# Fitting a minibinder to a Citrobacter fimbrial adhesion domain

The surface this binder covers is a stretch of strands and loops on a fimbrial-type adhesion domain-containing protein from Citrobacter freundii. The 66-residue minibinder lays one strand between strands of the target, with a long helix nearby. Every structure and binding outcome here is a computed prediction, not a measurement.

Target sequence: MTGLNNISYINCEPIVSIASDKGTDTVEFGRISITEAKAGKDNSHSKQFAVIAAEAAGKHECRGINYAITFTGTTHNSGTVFTGQGTPDIGVTLQDAARPGAGDIISGNRIDFTSGAFNNQSDSRRKEFMATLFWLKNPPQPGAFSIPVNATVTFK

Starting binder: MPPLTDDELGSTLHIDGVYEPDPDAEGEDRREGERRYRRGLRELPRRRPRRRARRAELLARARRAR

Predicted structure:
């Protein structure tokens, strides 16, 4: 019996994208009131986004291939609070939206992206996450922030 | 944070916002907070227009052309 996973997956290179309420690679919190600032995780400022990995139309090279998502960036607090540019007083934590009790995602950890089964017509995968602001100081200084986080597909 | 390389399958998520001044501040503290807020709105880092998205698109086109 040949291994069904021995089909070459050199060509499994899905296009990774981010979907948010703005339809782009940005989660925007807009204007945030300083009176809501408290040290730590701010559950009153959460927004959902998705990571999508899809092949071009007509491509099925990723069928049967298991892979994971990894989030990476500059972090504090043992890898759970992502930080960026602008005011240093705010960061963001990420959580799996389907598993709210699983805790904050650690930078560099692999997140299973194959929990759903492929159908005959689709090689597009989608997973939902929550971005929740984290106050590194109380009170923080007013100002802008922009926090980048890389989302990558990784293979076993 | 290093940017994604050409051989990485990924995208960069950006989480943006502006943190407003204290509405209960008075006098010079209030004015200073409002000045910092307005400066922050003007200085919010501009996204480089689609460089990463354009790279991903170009790679997808290259794969389709094979």
């Amino acid at each position: 019996m040949t291994g069904l996973n021995n089909i070459s997956y050199i060509n499994c290179e899905p296009i990774v994208s981010i979907a948010s309420d703005k339809g782009t690679d940005t989660v925007e919190f807009g204007r945030i009131s300083i009176t809501e600032a408290k040290a730590g995780k701010d559950n009153s400022h959460s927004k959902q986004f998705a990571v999508i990995a899809a092949e071009a139309a007509g491509k099925h090279e990723c069928r049967g291939i298991n892979y994971a998502i990894t989030f990476t960036g500059t972090t504090h607090n043992s890898g759970t609070v992502f930080t960026g540019q602008g005011t240093p007083d705010i960061g963001v934590t990420l959580q799996d939206a389907a598993r709210p009790g699983a805790g904050d995602i650690i930078s560099g950890n692999r997140i299973d992206f194959t929990s759903g089964a492929f159908n005959n017509q689709s090689d597009s995968r989608r997973k939902e996450f929550m971005a929740t602001l984290f106050w590194l100081k109380n009170p923080p200084q007013p100002g802008a922030f922009s926090i980048p986080v890389n989302a990558t597909v990784t293979f076993k | 944070m290093p940017p994604l390389t050409d051989d990485e399958l990924g995208s960069t998520l950006h989480i943006d916002g502006v943190y407003e001044p204290d509405p209960d501040a008075e006098g010079e503290d209030r004015r200073e907070g409002e000045r910092r807020y307005r400066r922050g709105l003007r200085e919010l880092p501009r996204r480089r227009p689609r460089r990463r998205a354009r790279r991903a698109e170009l790679l997808a086109r290259a794969r389709r052309a094979r």

Each mutant is compared with the reference, the best design up to that point. Swapped residues belong to the binder, and the residues they touch belong to the target.

## The strand's end and the helix beside it

Tyr19, just past the binder's strand, rests against the target's Ile32, Ile34, Trp135, Pro140 and Pro142. How would Tyr19Phe change predicted engagement?

It strengthens modelled engagement, and this mutant becomes the reference. Phenylalanine keeps those neighbours and adds Ile90 and Phe145. Such a nonpolar pocket probably prefers a ring with no hydroxyl to bury.

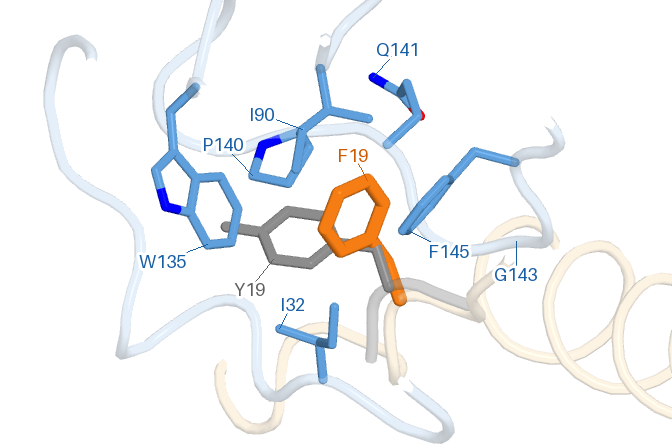
Tyr19Phe among the target's Ile32, Ile90, Trp135 and Phe145, with the old side chain gray, the new one orange and target residues blue. Here and below, any dashes link polar atoms that lie close in one sampled model; only those that persist from model to model count as bonds in the text.

Gly33, in the helix, only grazes the target's Pro142. If you don't mind my asking, does Gly33Ala loosen the predicted hold?

Yes, the computed hold is reduced. Alanine also just brushes Pro142, while the binder's Leu13 loses its packing against Val149. Perhaps even a methyl group here shifts the fit.

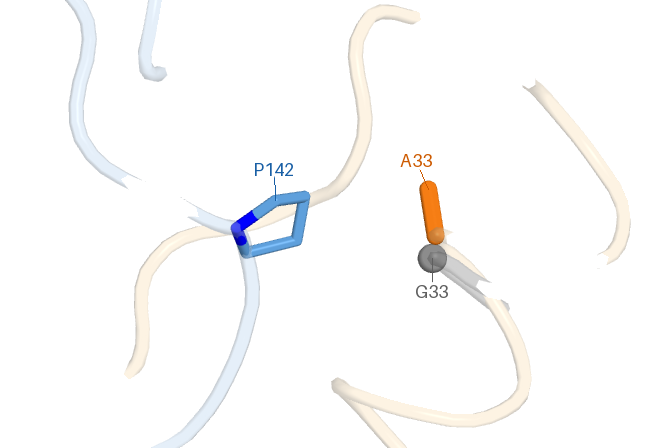
Gly33Ala beside the target's Pro142.

## The strand and its approach

The binder's Leu9 lies in a loop against Glu13 and Pro14, and its Leu13 nestles among Ile18, Val27, Phe49 and Val149. Do Leu9His and Leu13Asn reduce predicted affinity?

Yes, the modelled affinity falls. Histidine keeps the old contacts, but asparagine retains only Ile18 and the backbone hydrogen bond to Val149. A polar amide in a greasy pocket is the likelier cause, though neither swap is tested alone.

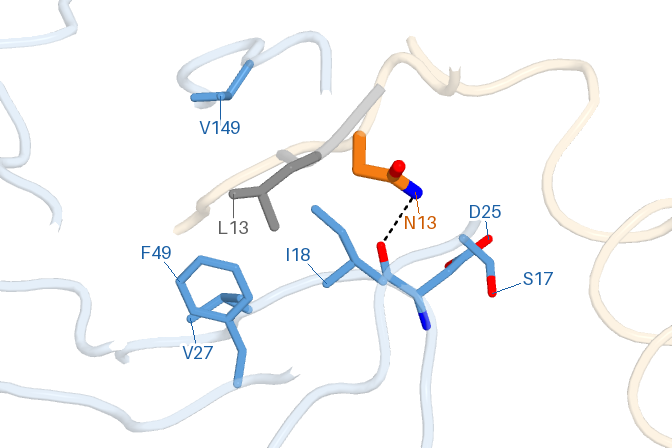
Leu13Asn near the target's Ile18, Val27, Phe49 and Val149.

The binder's Ile15 touches Val27, Phe29, Val92 and Ile147. True or false: Ile15Leu, with Leu9Met beside the target's Glu13 and Pro14, is predicted to favor binding.

False; computed binding is about the same, and the reference stays. Leucine meets the same neighbours as isoleucine, as suits so similar a side chain. Methionine adds packing against Val153 and Phe155 without evident benefit.

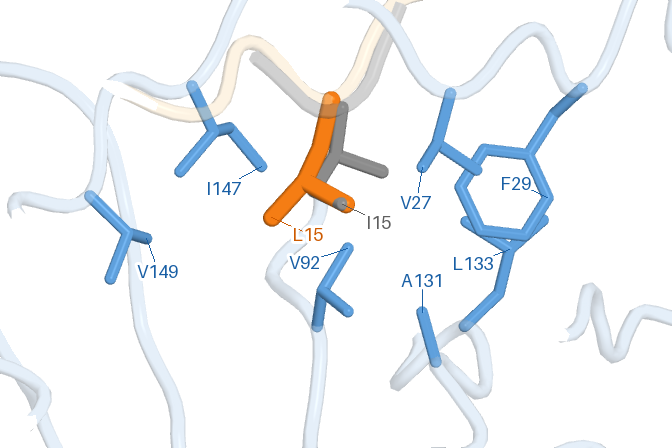
Ile15Leu among the target's Val27, Phe29, Val92 and Ile147.

## Along the helix

Arg36 skims the target's Gln141, Pro142 and Gly143, while the binder's Arg54 has no lasting contact. Do Arg36Tyr and Arg54Lys favor predicted binding or disfavor it?

They disfavor it in the model. Tyrosine settles against Gln141 and lysine makes no steady contact, which does not explain the decline.

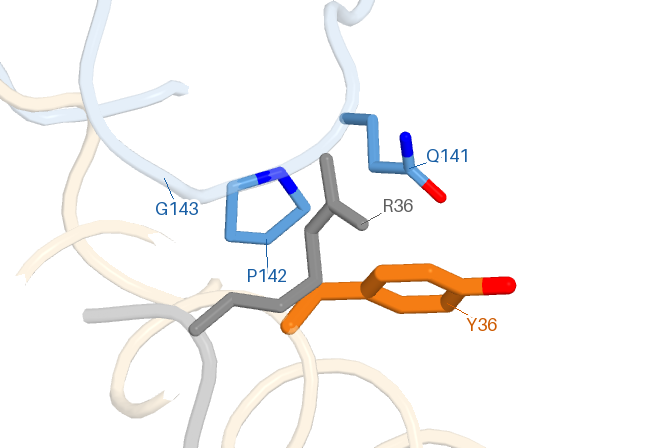
Arg36Tyr by the target's Gln141, Pro142 and Gly143.

Gly33 sits at the fringe of the target's Pro142. Would you please tell me where Gly33Ile stands in predicted binding?

Behind the reference. Isoleucine hardly touches Pro142, and nearby contacts rearrange: the binder's Glu20 gains a backbone bond to Ile34 but stops packing against Ile32 and Ser33. As with alanine, a side chain here seems to disturb the fit.

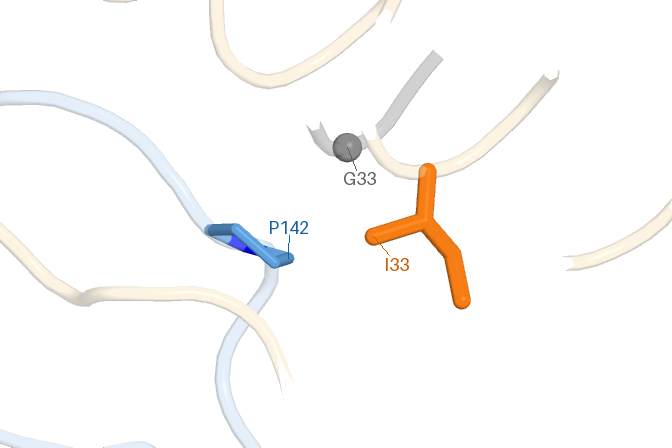
Gly33Ile next to the target's Pro142.

Arg63, late in the helix, has no persistent partner on the target. How would Arg63His change modelled engagement?

It leaves predicted engagement essentially unchanged. Histidine finds no partner either, so the charge here probably matters little.

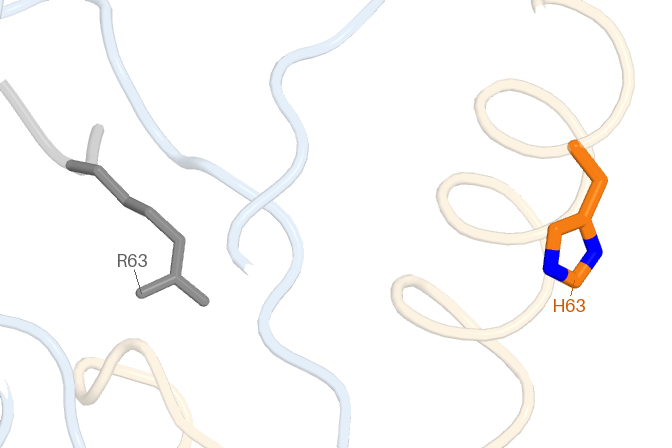
Arg63His, with the old binder laid onto the new pose and no target residue close enough to draw.

Arg61 likewise makes no steady contact. May I ask whether Arg61Lys reduces the predicted hold?

No, the computed hold is much the same. Lysine preserves the positive charge and also stays free of the target.

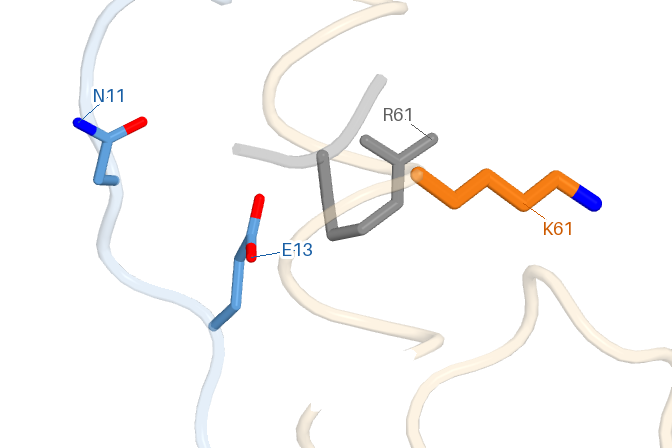
Arg61Lys with the target's Asn11 and Glu13.

Arg47 hydrogen-bonds to the target's Ser146, while the binder's Arg64 touches nothing consistently. Do Arg47Lys and Arg64Val reduce predicted affinity?

No, they leave it about as is, and are not kept. Neither new residue holds a contact, suggesting that this bond to Ser146 is dispensable.

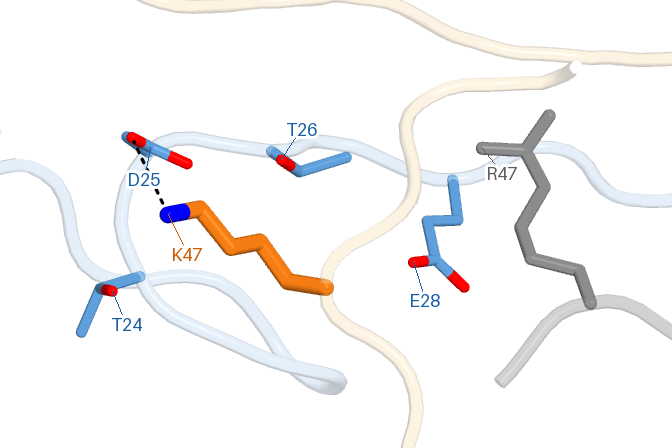
Arg47Lys near the target's Thr26 and Glu28, with the old binder laid onto the new pose.

## The strand, its flanking loops and the helix

The binder's Val18 lies against Gly143 and Ala144, its backbone bonded to Gly30 and Ile32. True or false: Val18Leu, with Arg47Glu at the Ser146 contact, is predicted to favor binding.

True, and both swaps pass into the reference. Leucine additionally reaches Arg31, while glutamate has no steady partner. The binder's Arg55 and Arg66 gain hydrogen bonds to the target's backbone, and its Met1 loses its packing. Leucine's longer reach may help, but the credit cannot be divided.

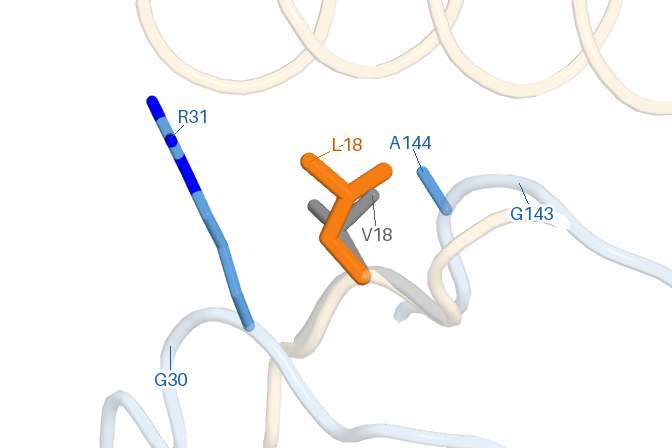
Val18Leu beside the target's Gly30, Arg31, Gly143 and Ala144.

In the strand, Ser11 touches the target's Val16 and Ser17, and Ile15 now touches its Phe29 and Val92. Do Ser11Ala and Ile15Ala favor predicted binding or disfavor it?

They favor it in the model, and both are carried forward. Ala11 adds Ile18, while Ala15 loses Phe29; both keep their backbone bonds. Small nonpolar side chains may let the strand seat comfortably, though either swap could be responsible.

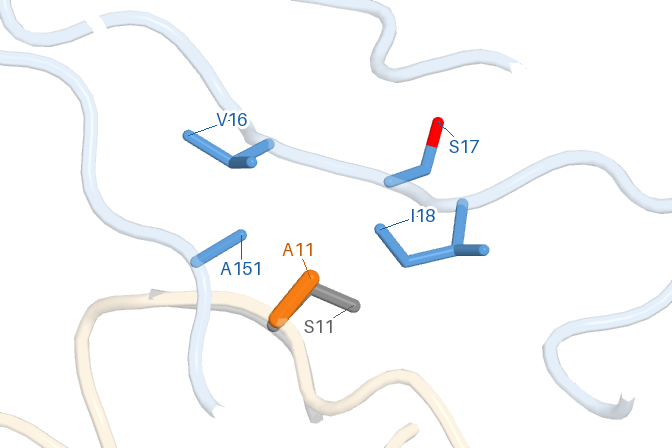
Ser11Ala among the target's Val16, Ser17, Ile18 and Ala151.

Gly10, just before the strand, brushes the target's Val16, Ala151 and Thr152. Could you tell me where Gly10Asn stands in predicted binding?

Level with the reference, which stays. Asparagine lies against Asn150 and hydrogen-bonds to Thr152, perhaps only replacing bonds otherwise made with water.

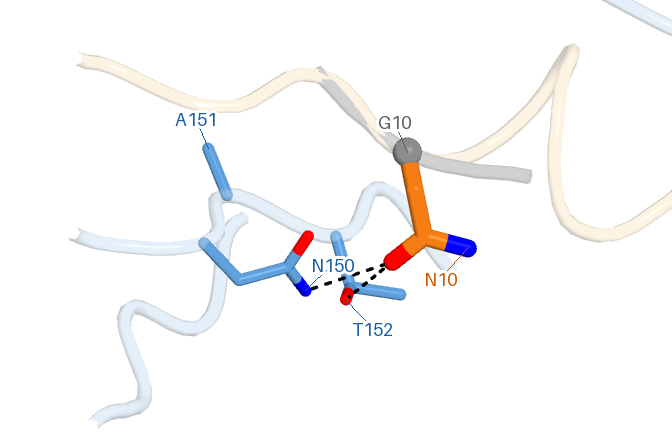
Gly10Asn by the target's Asn150, Ala151 and Thr152.

Gly17 pairs its backbone with the target's Phe145, while Asp29 in the binder's helix has no stable contact. How would Gly17Val and Asp29Arg change predicted engagement?

They greatly weaken it, and the modelled binder takes a different pose. Valine ends up against Val16, Ile18 and Ala151, and arginine has no partner. The original site probably lacks room for valine, although the charge reversal may contribute.

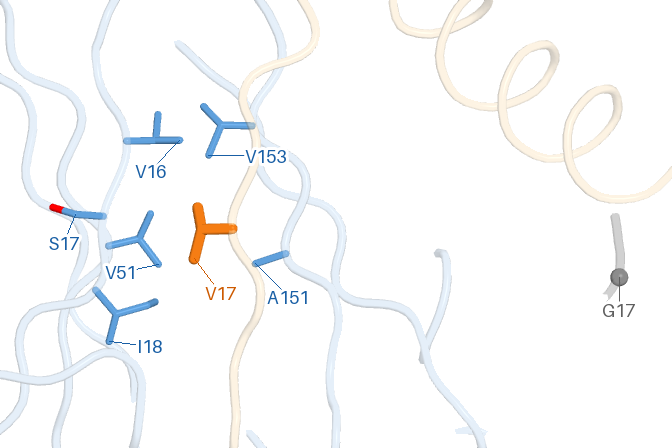
Gly17Val near the target's Val16, Ile18 and Ala151, with the old binder laid onto the new pose.

The binder's Glu20 rests on Arg31, Ile32 and Ser33, and its Arg48 forms a salt bridge with Glu28. Might I ask whether Glu20Ser and Arg48His reduce the predicted hold?

Yes, the computed hold weakens. Serine keeps only the backbone bond to Ile32, while histidine touches Thr26 and trades the salt bridge for a hydrogen bond. Lost packing, lost charge pairing or both could be the reason.

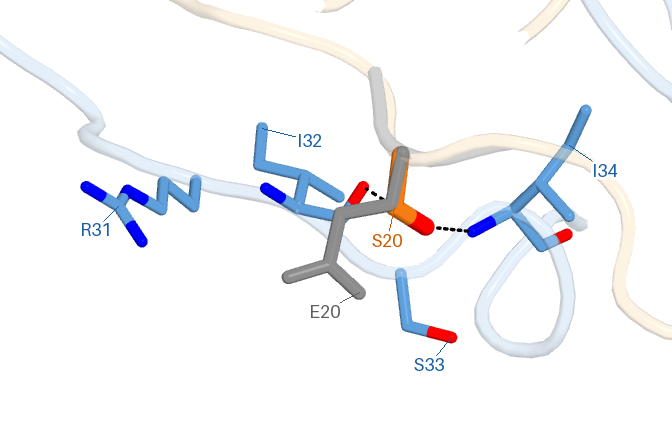
Glu20Ser beside the target's Arg31, Ile32 and Ser33.

The binder's Ala11 sits against Val16, Ser17 and Ile18, and its Gly33 skirts Pro142. Do Ala11Trp and Gly33Val reduce predicted affinity?

Yes, sharply, and the model cannot place the binder with confidence. Tryptophan may overcrowd its site, and the earlier side chains at binder position 33 were also unfavorable.

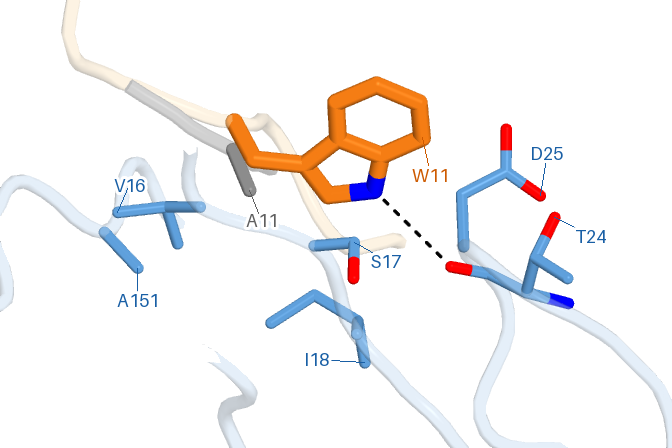
Ala11Trp with the target's Val16, Ser17 and Ile18.

The binder's Leu13 lies among Ile18, Val27, Phe49 and Val149, near its Ala11 on Val16, Ser17 and Ile18. True or false: Ala11Met with Leu13Tyr is predicted to favor binding.

False; the pair disfavors modelled binding. Both new side chains reach Asp25, and tyrosine also meets Phe71. The added contacts may reflect crowding.

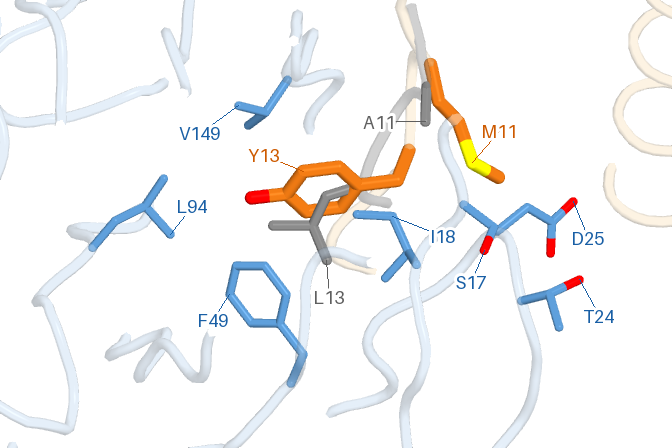
Leu13Tyr and Ala11Met near the target's Ile18, Asp25, Phe49 and Val149.

Leu13 occupies that same pocket, and the binder's final residue, Arg66, hydrogen-bonds to the backbone of the target's Glu13. Do Leu13Phe and Arg66Lys favor predicted binding or disfavor it?

They disfavor it in the model. Lysine forms a salt bridge with Glu13 and phenylalanine adds Asp25 and Phe71, but the binder's Ala11 loses Ser17 and Ile18. A ring may push the strand out of place, though the lysine's share is unknown.

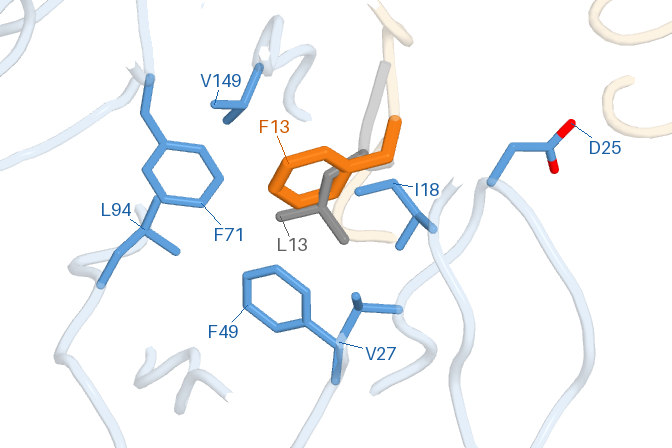
Leu13Phe among the target's Ile18, Val27, Phe49 and Phe71.

The binder's Ala11 touches Val16, Ser17 and Ile18, and its Ala15 touches Val92. Would you please tell me where the Ala11Gly, Ala15Asn mutant stands in predicted binding?

Far behind the reference, with no reliable pose. Glycine may loosen the strand, and asparagine would bring a polar group into a nonpolar site; their effects cannot be separated.

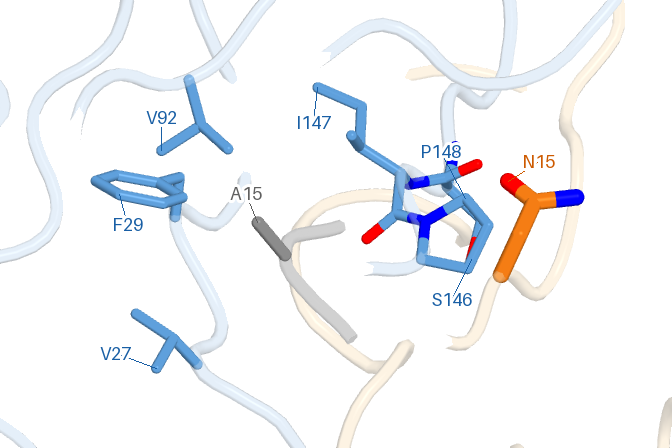
Ala15Asn near the target's Val27, Phe29, Val92 and Ile147, with the mutant laid onto the earlier design's pose.

## The whole interface

The best design carries Ser11Ala, Ile15Ala, Val18Leu, Tyr19Phe and Arg47Glu. It is predicted to bind far better than the start, with a confidently modelled interface.

Final binder: MPPLTDDELGATLHADGLFEPDPDAEGEDRREGERRYRRGLRELPRERPRRRARRAELLARARRAR

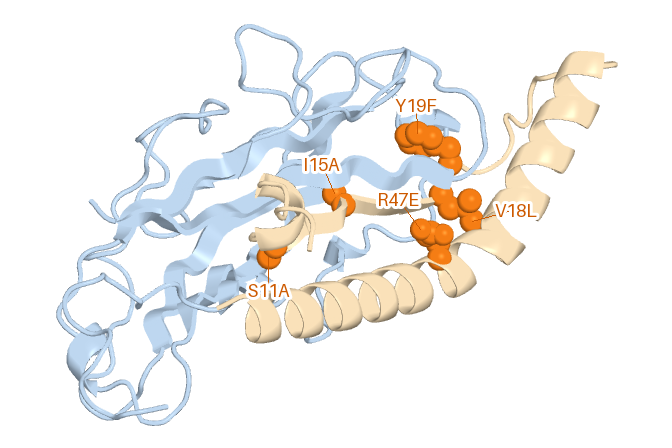
The final complex, with the target pale blue, the binder pale orange and side chains that differ from the start as orange spheres.

The predictions favor a binder whose residues 11 to 20 form backbone hydrogen bonds on both sides, toward the target's Asp25 to Ile32 and its Gly143 to Ala151. Along that stretch they favor alanine at binder positions 11 and 15, leucine at 13 and 18, glycine at 17, and phenylalanine at 19 in the pocket by the target's Trp135. Only the phenylalanine's gain is shown in isolation.

They also favor keeping the binder's Gly33, and its Glu20 and Arg48 beside the target's Arg31 and Glu28, respectively. Binder positions 10, 47, 61, 63 and 64 appear tolerant.

What they disfavor is a side chain at 33 and, judging from paired swaps, bulk at 11 or 17, rings at 13, and polar groups at 13 or 15. Extra contacts alone do not ensure better predicted binding: each side chain seems to need the right size and polarity for its site.